The target was the Act minimal PKS acyl carrier protein from Actinomycetes.

Target sequence: MSSISFDDLKAVIGRCIGEADGQEITEGDLGTSFSDLGYDSLAVLEIASQLQREYGLKIPDEAIESMESPQAVLDYVNTSLAAV

Starting nanobody, numbered sequentially along the chain: EVQLLESGGGEVQPGGSLRLSCAASGFTFSDNAMSWYRQAPGKQREWVSTIYPRGSTNYAESVKGRFTISRDNAKNTLYLQMSSLRAEDTAVYYCAKRGRGSFGGYYYVGGVDYWGQGTLVTVKP

A model of the two together, with the target as the first chain:
Amino acid sequence: MSSISFDDLKAVIGRCIGEADGQEITEGDLGTSFSDLGYDSLAVLEIASQLQREYGLKIPDEAIESMESPQAVLDYVNTSLAAV
Amino acid sequence: EVQLLESGGGEVQPGGSLRLSCAASGFTFSDNAMSWYRQAPGKQREWVSTIYPRGSTNYAESVKGRFTISRDNAKNTLYLQMSSLRAEDTAVYYCAKRGRGSFGGYYYVGGVDYWGQGTLVTVKP
């Protein structure tokens, strides 16, 4: 069974948001809401889309709507990868 | 030029309190998340706390309930109120500016892009 780490998620987010220095979240941000991090629903949708492409996942729209924080994203993806 | 200047460090007894300050310049302070990190001798730098532009805060478990991060946007100053200090809190404390990334014209909190020079806090055993 595979899983992704915080570093894996950080890299995915970096690919979605471009090349600015300091563009990756830190581990201390995992429990912080995407809203407080400045991410809107479109940004979260793009992150989910990138994860689907990179890890061969299908992430239903309902799950994307419930991804309130970077930790929620990790939890969902790792549960999904464990079921494969 | 971004500058972050920490102050307020010093020597304190266990159970004591200190307030650290970080004077910031060279950027629009209120737009950026700010963090405190610390580095004990011989150890890796570790995250302590973050305050976000919208006012929410987060803390490492080791300091939760004892440390309070705050900011005064009118004075471009970040604070860390430390209480109930312990020997393991001895470290150089660094003010850290979080970057701002962009996505589709929106700005979001990024990683650390600038560090201060640090201020030493020593909690005597």

All structures and binding outcomes described here were predicted by computation, and none was measured in an assay.

## Design 1: Tyr52Thr and Asn58His

In the starting nanobody, the first template, Tyr52 of CDR2 hydrogen-bonded to target Asp29 and Thr32 and lay against Thr32 and Leu37. Asn58 hydrogen-bonded to the target's Gly28 backbone. With both replaced, predicted binding was much weaker. No reliable pose emerged. Threonine was probably too short to replace the ring, though either mutation could have been responsible.

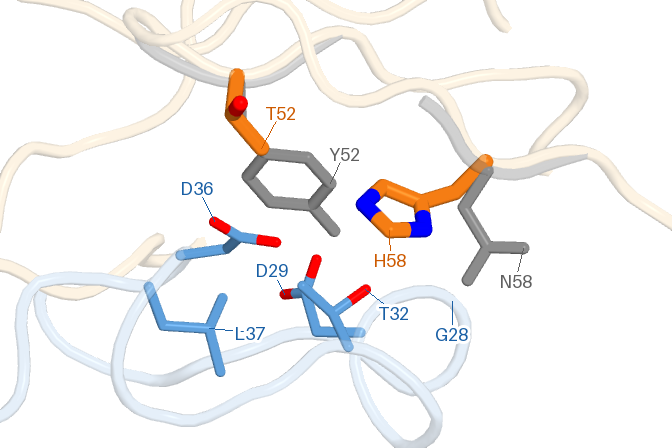
Tyr52Thr and Asn58His overlaid on the template's pose, with old side chains gray, new ones orange, and target Gly28, Asp29, Thr32, Asp36 and Leu37 blue. In every panel, a dashed line is a polar contact in that particular model; the description keeps to bonds found in a majority of the models.

## Design 2: Ser56Thr

Ser56 in CDR2 hydrogen-bonded to target Asp36. Threonine left predicted binding essentially unchanged, and the template kept serine. The bond to Asp36 persisted, suggesting that either small hydroxyl side chain could serve.

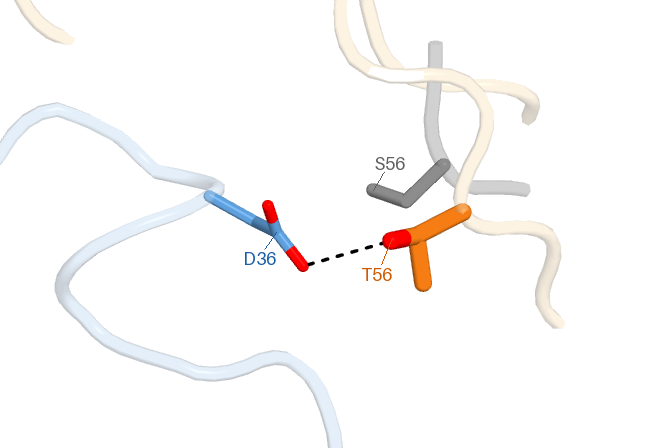
Ser56Thr beside target Asp36.

## Design 3: Gly110Arg

Gly110 in CDR3 only grazed target Gly22, Gln23 and Glu24. Arginine was predicted to boost binding, and this design became the template. Arg110 formed salt bridges with target Glu19 and Asp21 and rested against Gln23, while binder Tyr108 gained a hydrogen bond to Glu19. A long, positive side chain apparently suited an acidic loop that glycine could hardly engage.

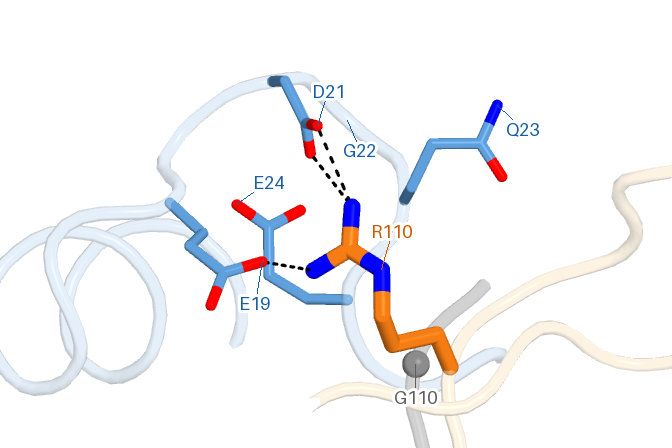
Gly110Arg with target Glu19, Asp21, Gly22, Gln23 and Glu24.

## Design 4: Arg98Ser and Arg110His

Both CDR3 arginines made salt bridges, Arg98 with target Asp29 and Arg110 with Glu19 and Asp21. The double mutation was computed to be highly unfavorable. The complex could not be modelled confidently. Shorter, largely neutral side chains probably gave up the charge pairing, but the two effects were not separated.

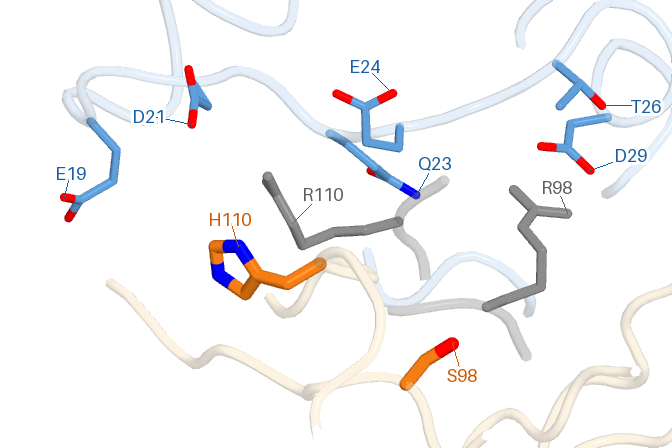
Arg98Ser and Arg110His near target Glu19, Asp21, Gln23 and Asp29.

## Design 5: Arg110Glu

This mutation reversed the charge of the binder residue paired with target Glu19 and Asp21. Predicted binding became far weaker, with no dependable pose. Since even glycine had allowed a complex, repulsion from the acidic loop was a likelier explanation than lost salt bridges alone.

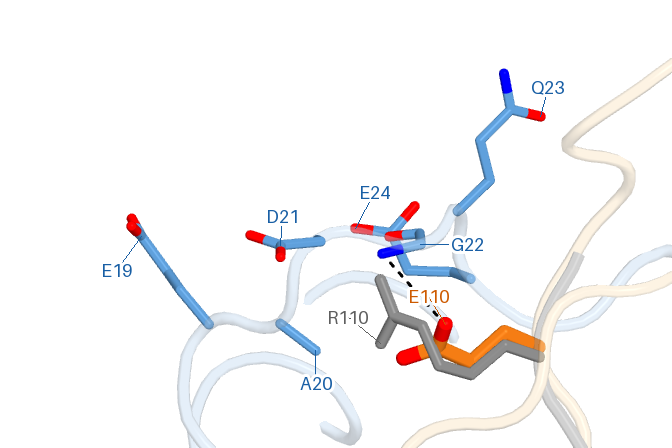
Arg110Glu beside the target stretch from Glu19 to Glu24.

## Design 6: Tyr52Glu and Tyr106Phe

Binder Tyr52 contacted target Asp29, Thr32 and Leu37, and Tyr106 in CDR3 leaned on target Asp40. Together, the mutations were predicted to diminish binding sharply. The binder's placement was uncertain. Glutamate near Asp29 may have been repelled, although a cost from losing the Tyr106 hydroxyl could not be excluded.

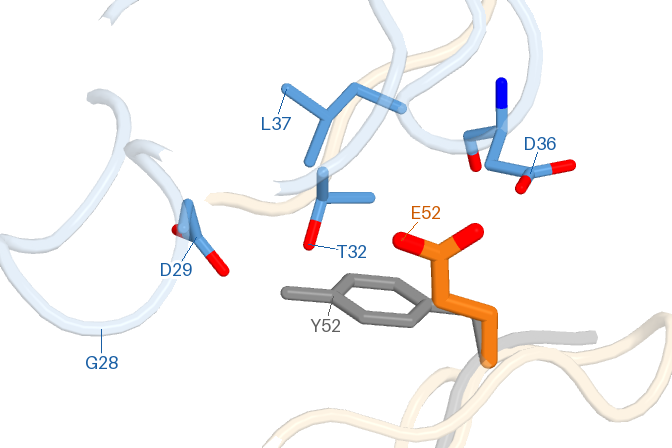
Tyr52Glu laid onto the template's pose near target Asp29, Thr32, Asp36 and Leu37.

## Design 7: Tyr108Asn and Val109Ile

In CDR3, Tyr108 nestled against target Ile17, Gly38 and Tyr39 and hydrogen-bonded to Glu19. Val109 met target Leu37 through packing and a backbone hydrogen bond. Changing both was computed to be strongly unfavorable, and no convincing complex resulted. Loss of the aromatic surface was a plausible cause, with crowding by isoleucine also possible.

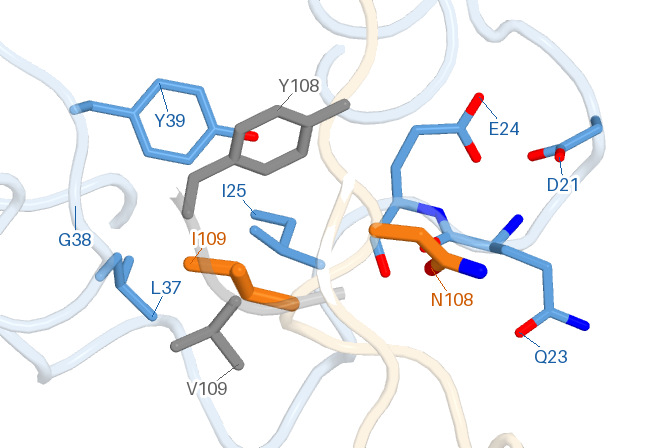
Tyr108Asn and Val109Ile superimposed on the template's pose near target Leu37, Gly38 and Tyr39.

## Design 8: Val112Pro

Val112 in CDR3 made only glancing contact with target Gln23. Predicted binding was stronger with proline, which entered the template. Pro112 merely brushed target Gln23 and Thr26, so contacts did not explain the gain. Proline may have stiffened CDR3 in a suitable shape.

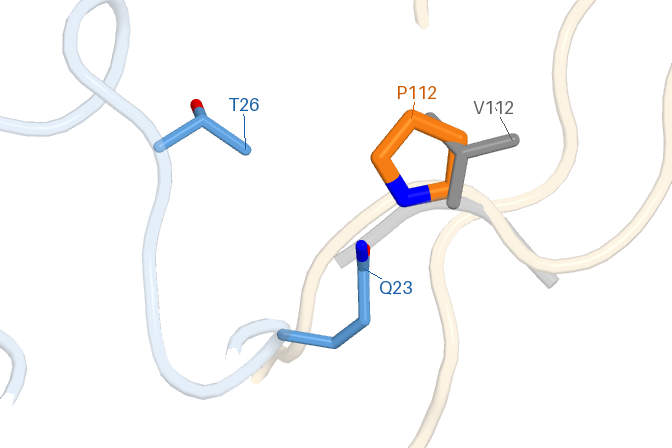
Val112Pro with target Gln23 and Thr26.

## Design 9: Ser56Phe

An aromatic ring replaced the binder hydroxyl that bonded to target Asp36. The mutation was predicted to diminish binding. Phe56 lay against target Thr32 and Asp36, but this packing apparently failed to repay the lost hydrogen bond on a polar surface.

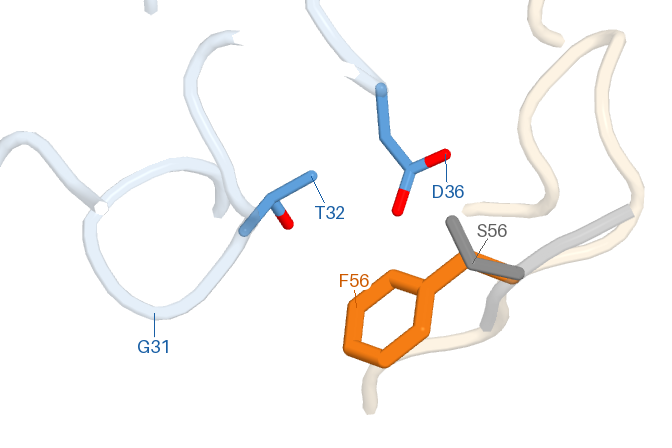
Ser56Phe with target Gly31, Thr32 and Asp36.

## Design 10: Phe103Ile

Phe103 in CDR3 touched Ile17 and Ala43, both in target helices. With isoleucine, predicted binding was much weaker. Ile103 kept the Ile17 contact but lost Ala43, suggesting that hydrophobicity was insufficient without the ring's reach.

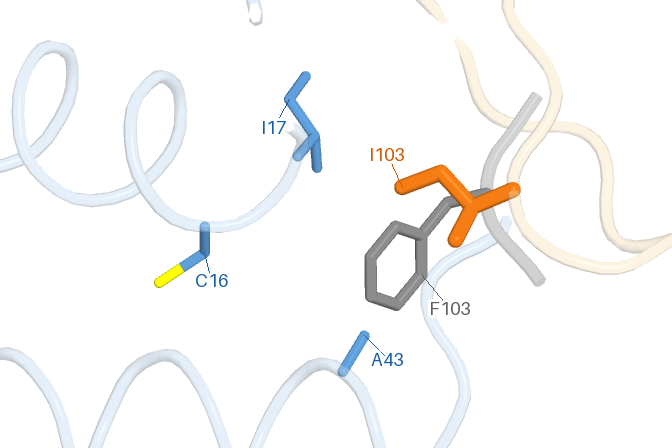
Phe103Ile with target Cys16, Ile17 and Ala43.

## Design 11: Arg98Tyr and Phe103Met

In the template, Arg98 paired with target Asp29, and Phe103 spanned target Ile17 and Ala43. This combination was computed to be very unfavorable. It yielded no trustworthy pose. Removing the charge, the ring at 103, or both could have accounted for the decline.

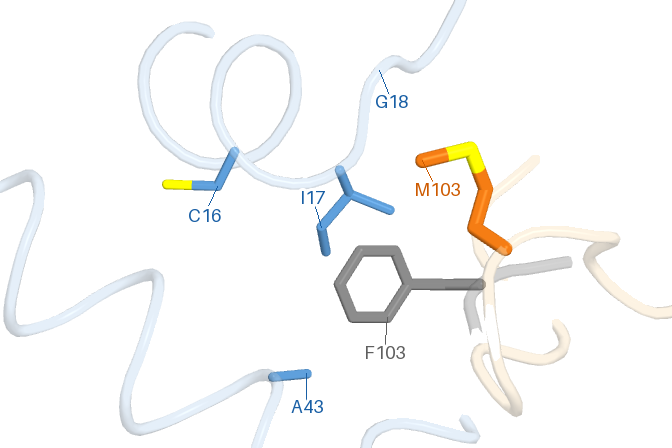
Phe103Met with target Cys16, Ile17, Gly18 and Ala43.

## Design 12: Tyr108Gly

This mutation removed the binder side chain contacting target Ile17, Glu19, Gly38 and Tyr39. It was predicted to diminish binding greatly. Gly108 only skimmed target Leu37, Gly38 and Tyr39, and binder Arg110 lost its salt bridge to Asp21. New contacts elsewhere, including binder Tyr106 against target Ala43, did not compensate. The ring probably both supplied packing and helped position CDR3.

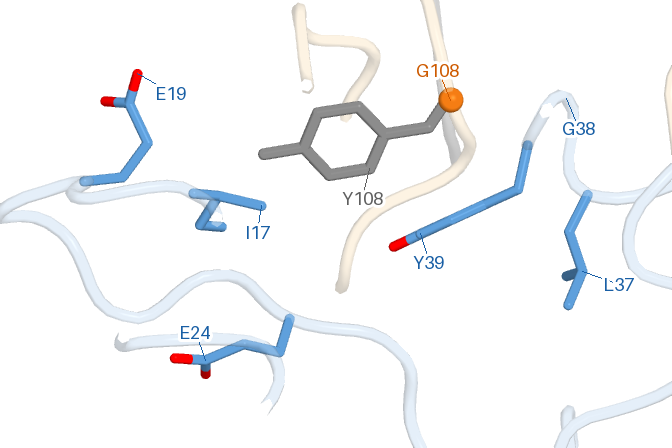
Tyr108Gly among target Ile17, Glu19, Leu37, Gly38 and Tyr39.

## Design 13: Tyr52Arg

Binder Tyr52 offered hydrogen bonds to target Asp29 and Thr32 and a flat face to Thr32 and Leu37. Arginine made predicted binding far weaker and left the pose unresolved. Despite the nearby acid, the site seemed to need tyrosine's shape and hydroxyl more than a positive charge.

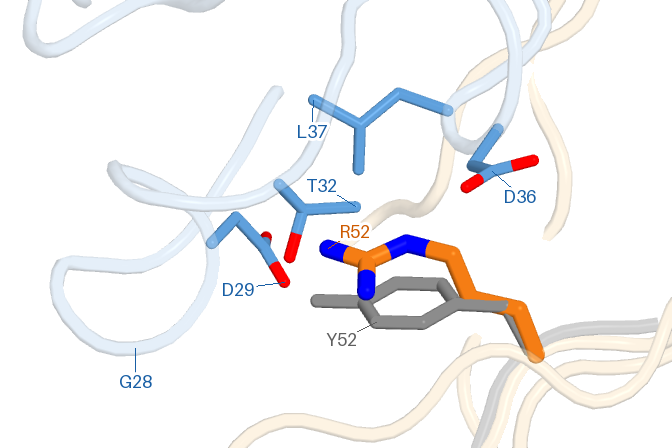
Tyr52Arg placed on the template's pose near target Asp29, Thr32, Asp36 and Leu37.

## Design 14: Arg98Asp

Binder Arg98, the salt-bridge partner of target Asp29, was mutated alone. Aspartate was computed to be severely unfavorable. No confident binding geometry was found. Attraction had presumably become repulsion, and the result fitted the declines in both double mutants lacking this arginine.

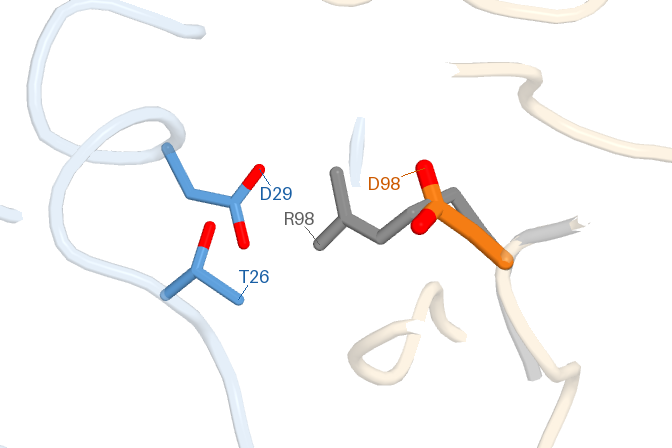
Arg98Asp with target Thr26 and Asp29.

## Design 15: Arg54Lys and Tyr106Arg

Arg54 in CDR2 hydrogen-bonded to the backbone and side chain of target Ser35 and formed a salt bridge with Asp36. Binder Tyr106 rested on target Asp40. The pair of mutations was predicted to boost binding, and both joined the template. Lys54 kept the Ser35 bonds but lost the salt bridge, while Arg106 stayed against Asp40 and added a salt bridge to it. That new pairing may have driven the gain, but neither mutation was tried alone.

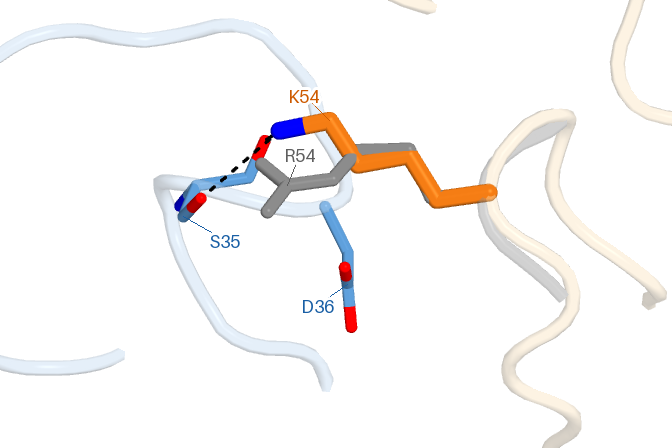
Arg54Lys with target Ser35 and Asp36.

## Design 16: Ser56Arg and Tyr107Arg

Binder Ser56 hydrogen-bonded to target Asp36, whereas Tyr107 in CDR3 scarcely reached target Leu37 and Gly38. With two arginines, predicted binding was weaker, and the template was retained. Arg56 lay against Asp36 and formed a salt bridge with it, and Arg107 remained peripheral, so the contacts offered no clear explanation. Bulk at 56 or a changed CDR3 shape might have outweighed the added attraction.

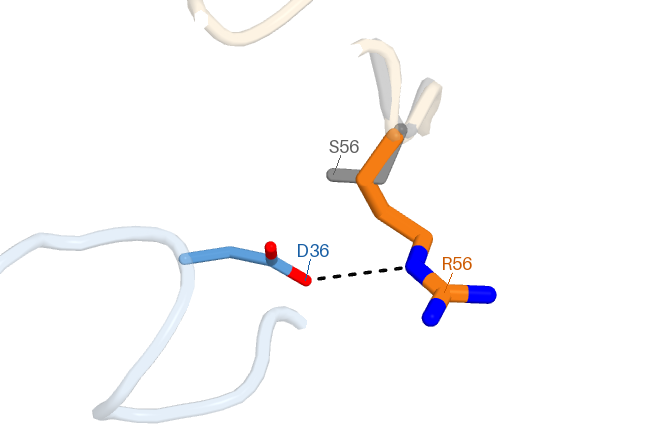
Ser56Arg beside target Asp36.

## The best design

Design 15 ranked best, carrying Arg54Lys, Tyr106Arg, Gly110Arg and Val112Pro. Its predicted binding was much stronger than the starting nanobody's, and its interface was modelled with confidence.

Final sequence: EVQLLESGGGEVQPGGSLRLSCAASGFTFSDNAMSWYRQAPGKQREWVSTIYPKGSTNYAESVKGRFTISRDNAKNTLYLQMSSLRAEDTAVYYCAKRGRGSFGGRYYVRGPDYWGQGTLVTVKP

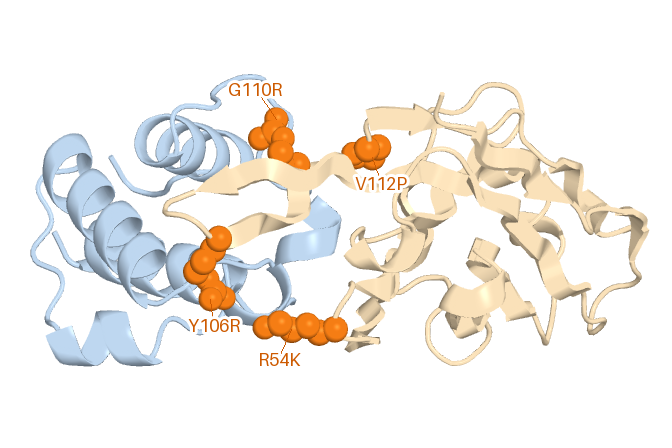
The whole final complex, with the target pale blue, the binder pale orange, and side chains that differ from the start as orange spheres.

## What the predictions favored

The predictions favored positive binder side chains aimed at particular target acids: Arg98 at Asp29, Arg110 at Glu19 and Asp21, and probably Arg106 at Asp40. They also favored three aromatic residues: Tyr52 against target Thr32 and Leu37, Phe103 across Ile17 and Ala43, and Tyr108 against Ile17, Gly38 and Tyr39.

Around these, the preferred binder had serine or threonine at 56 for target Asp36, lysine or arginine at 54 for Ser35, and proline at 112, possibly for loop rigidity. Binder Val109 and Gly111 added backbone hydrogen bonds to target Leu37 and Gln23.

The predictions argued against acidic residues at 98 or 110, replacing any of the three rings, and bulky side chains at 56. Positive charge was not a general remedy on this acidic surface: arginine at 52, or at 56 and 107 together, was predicted to diminish binding.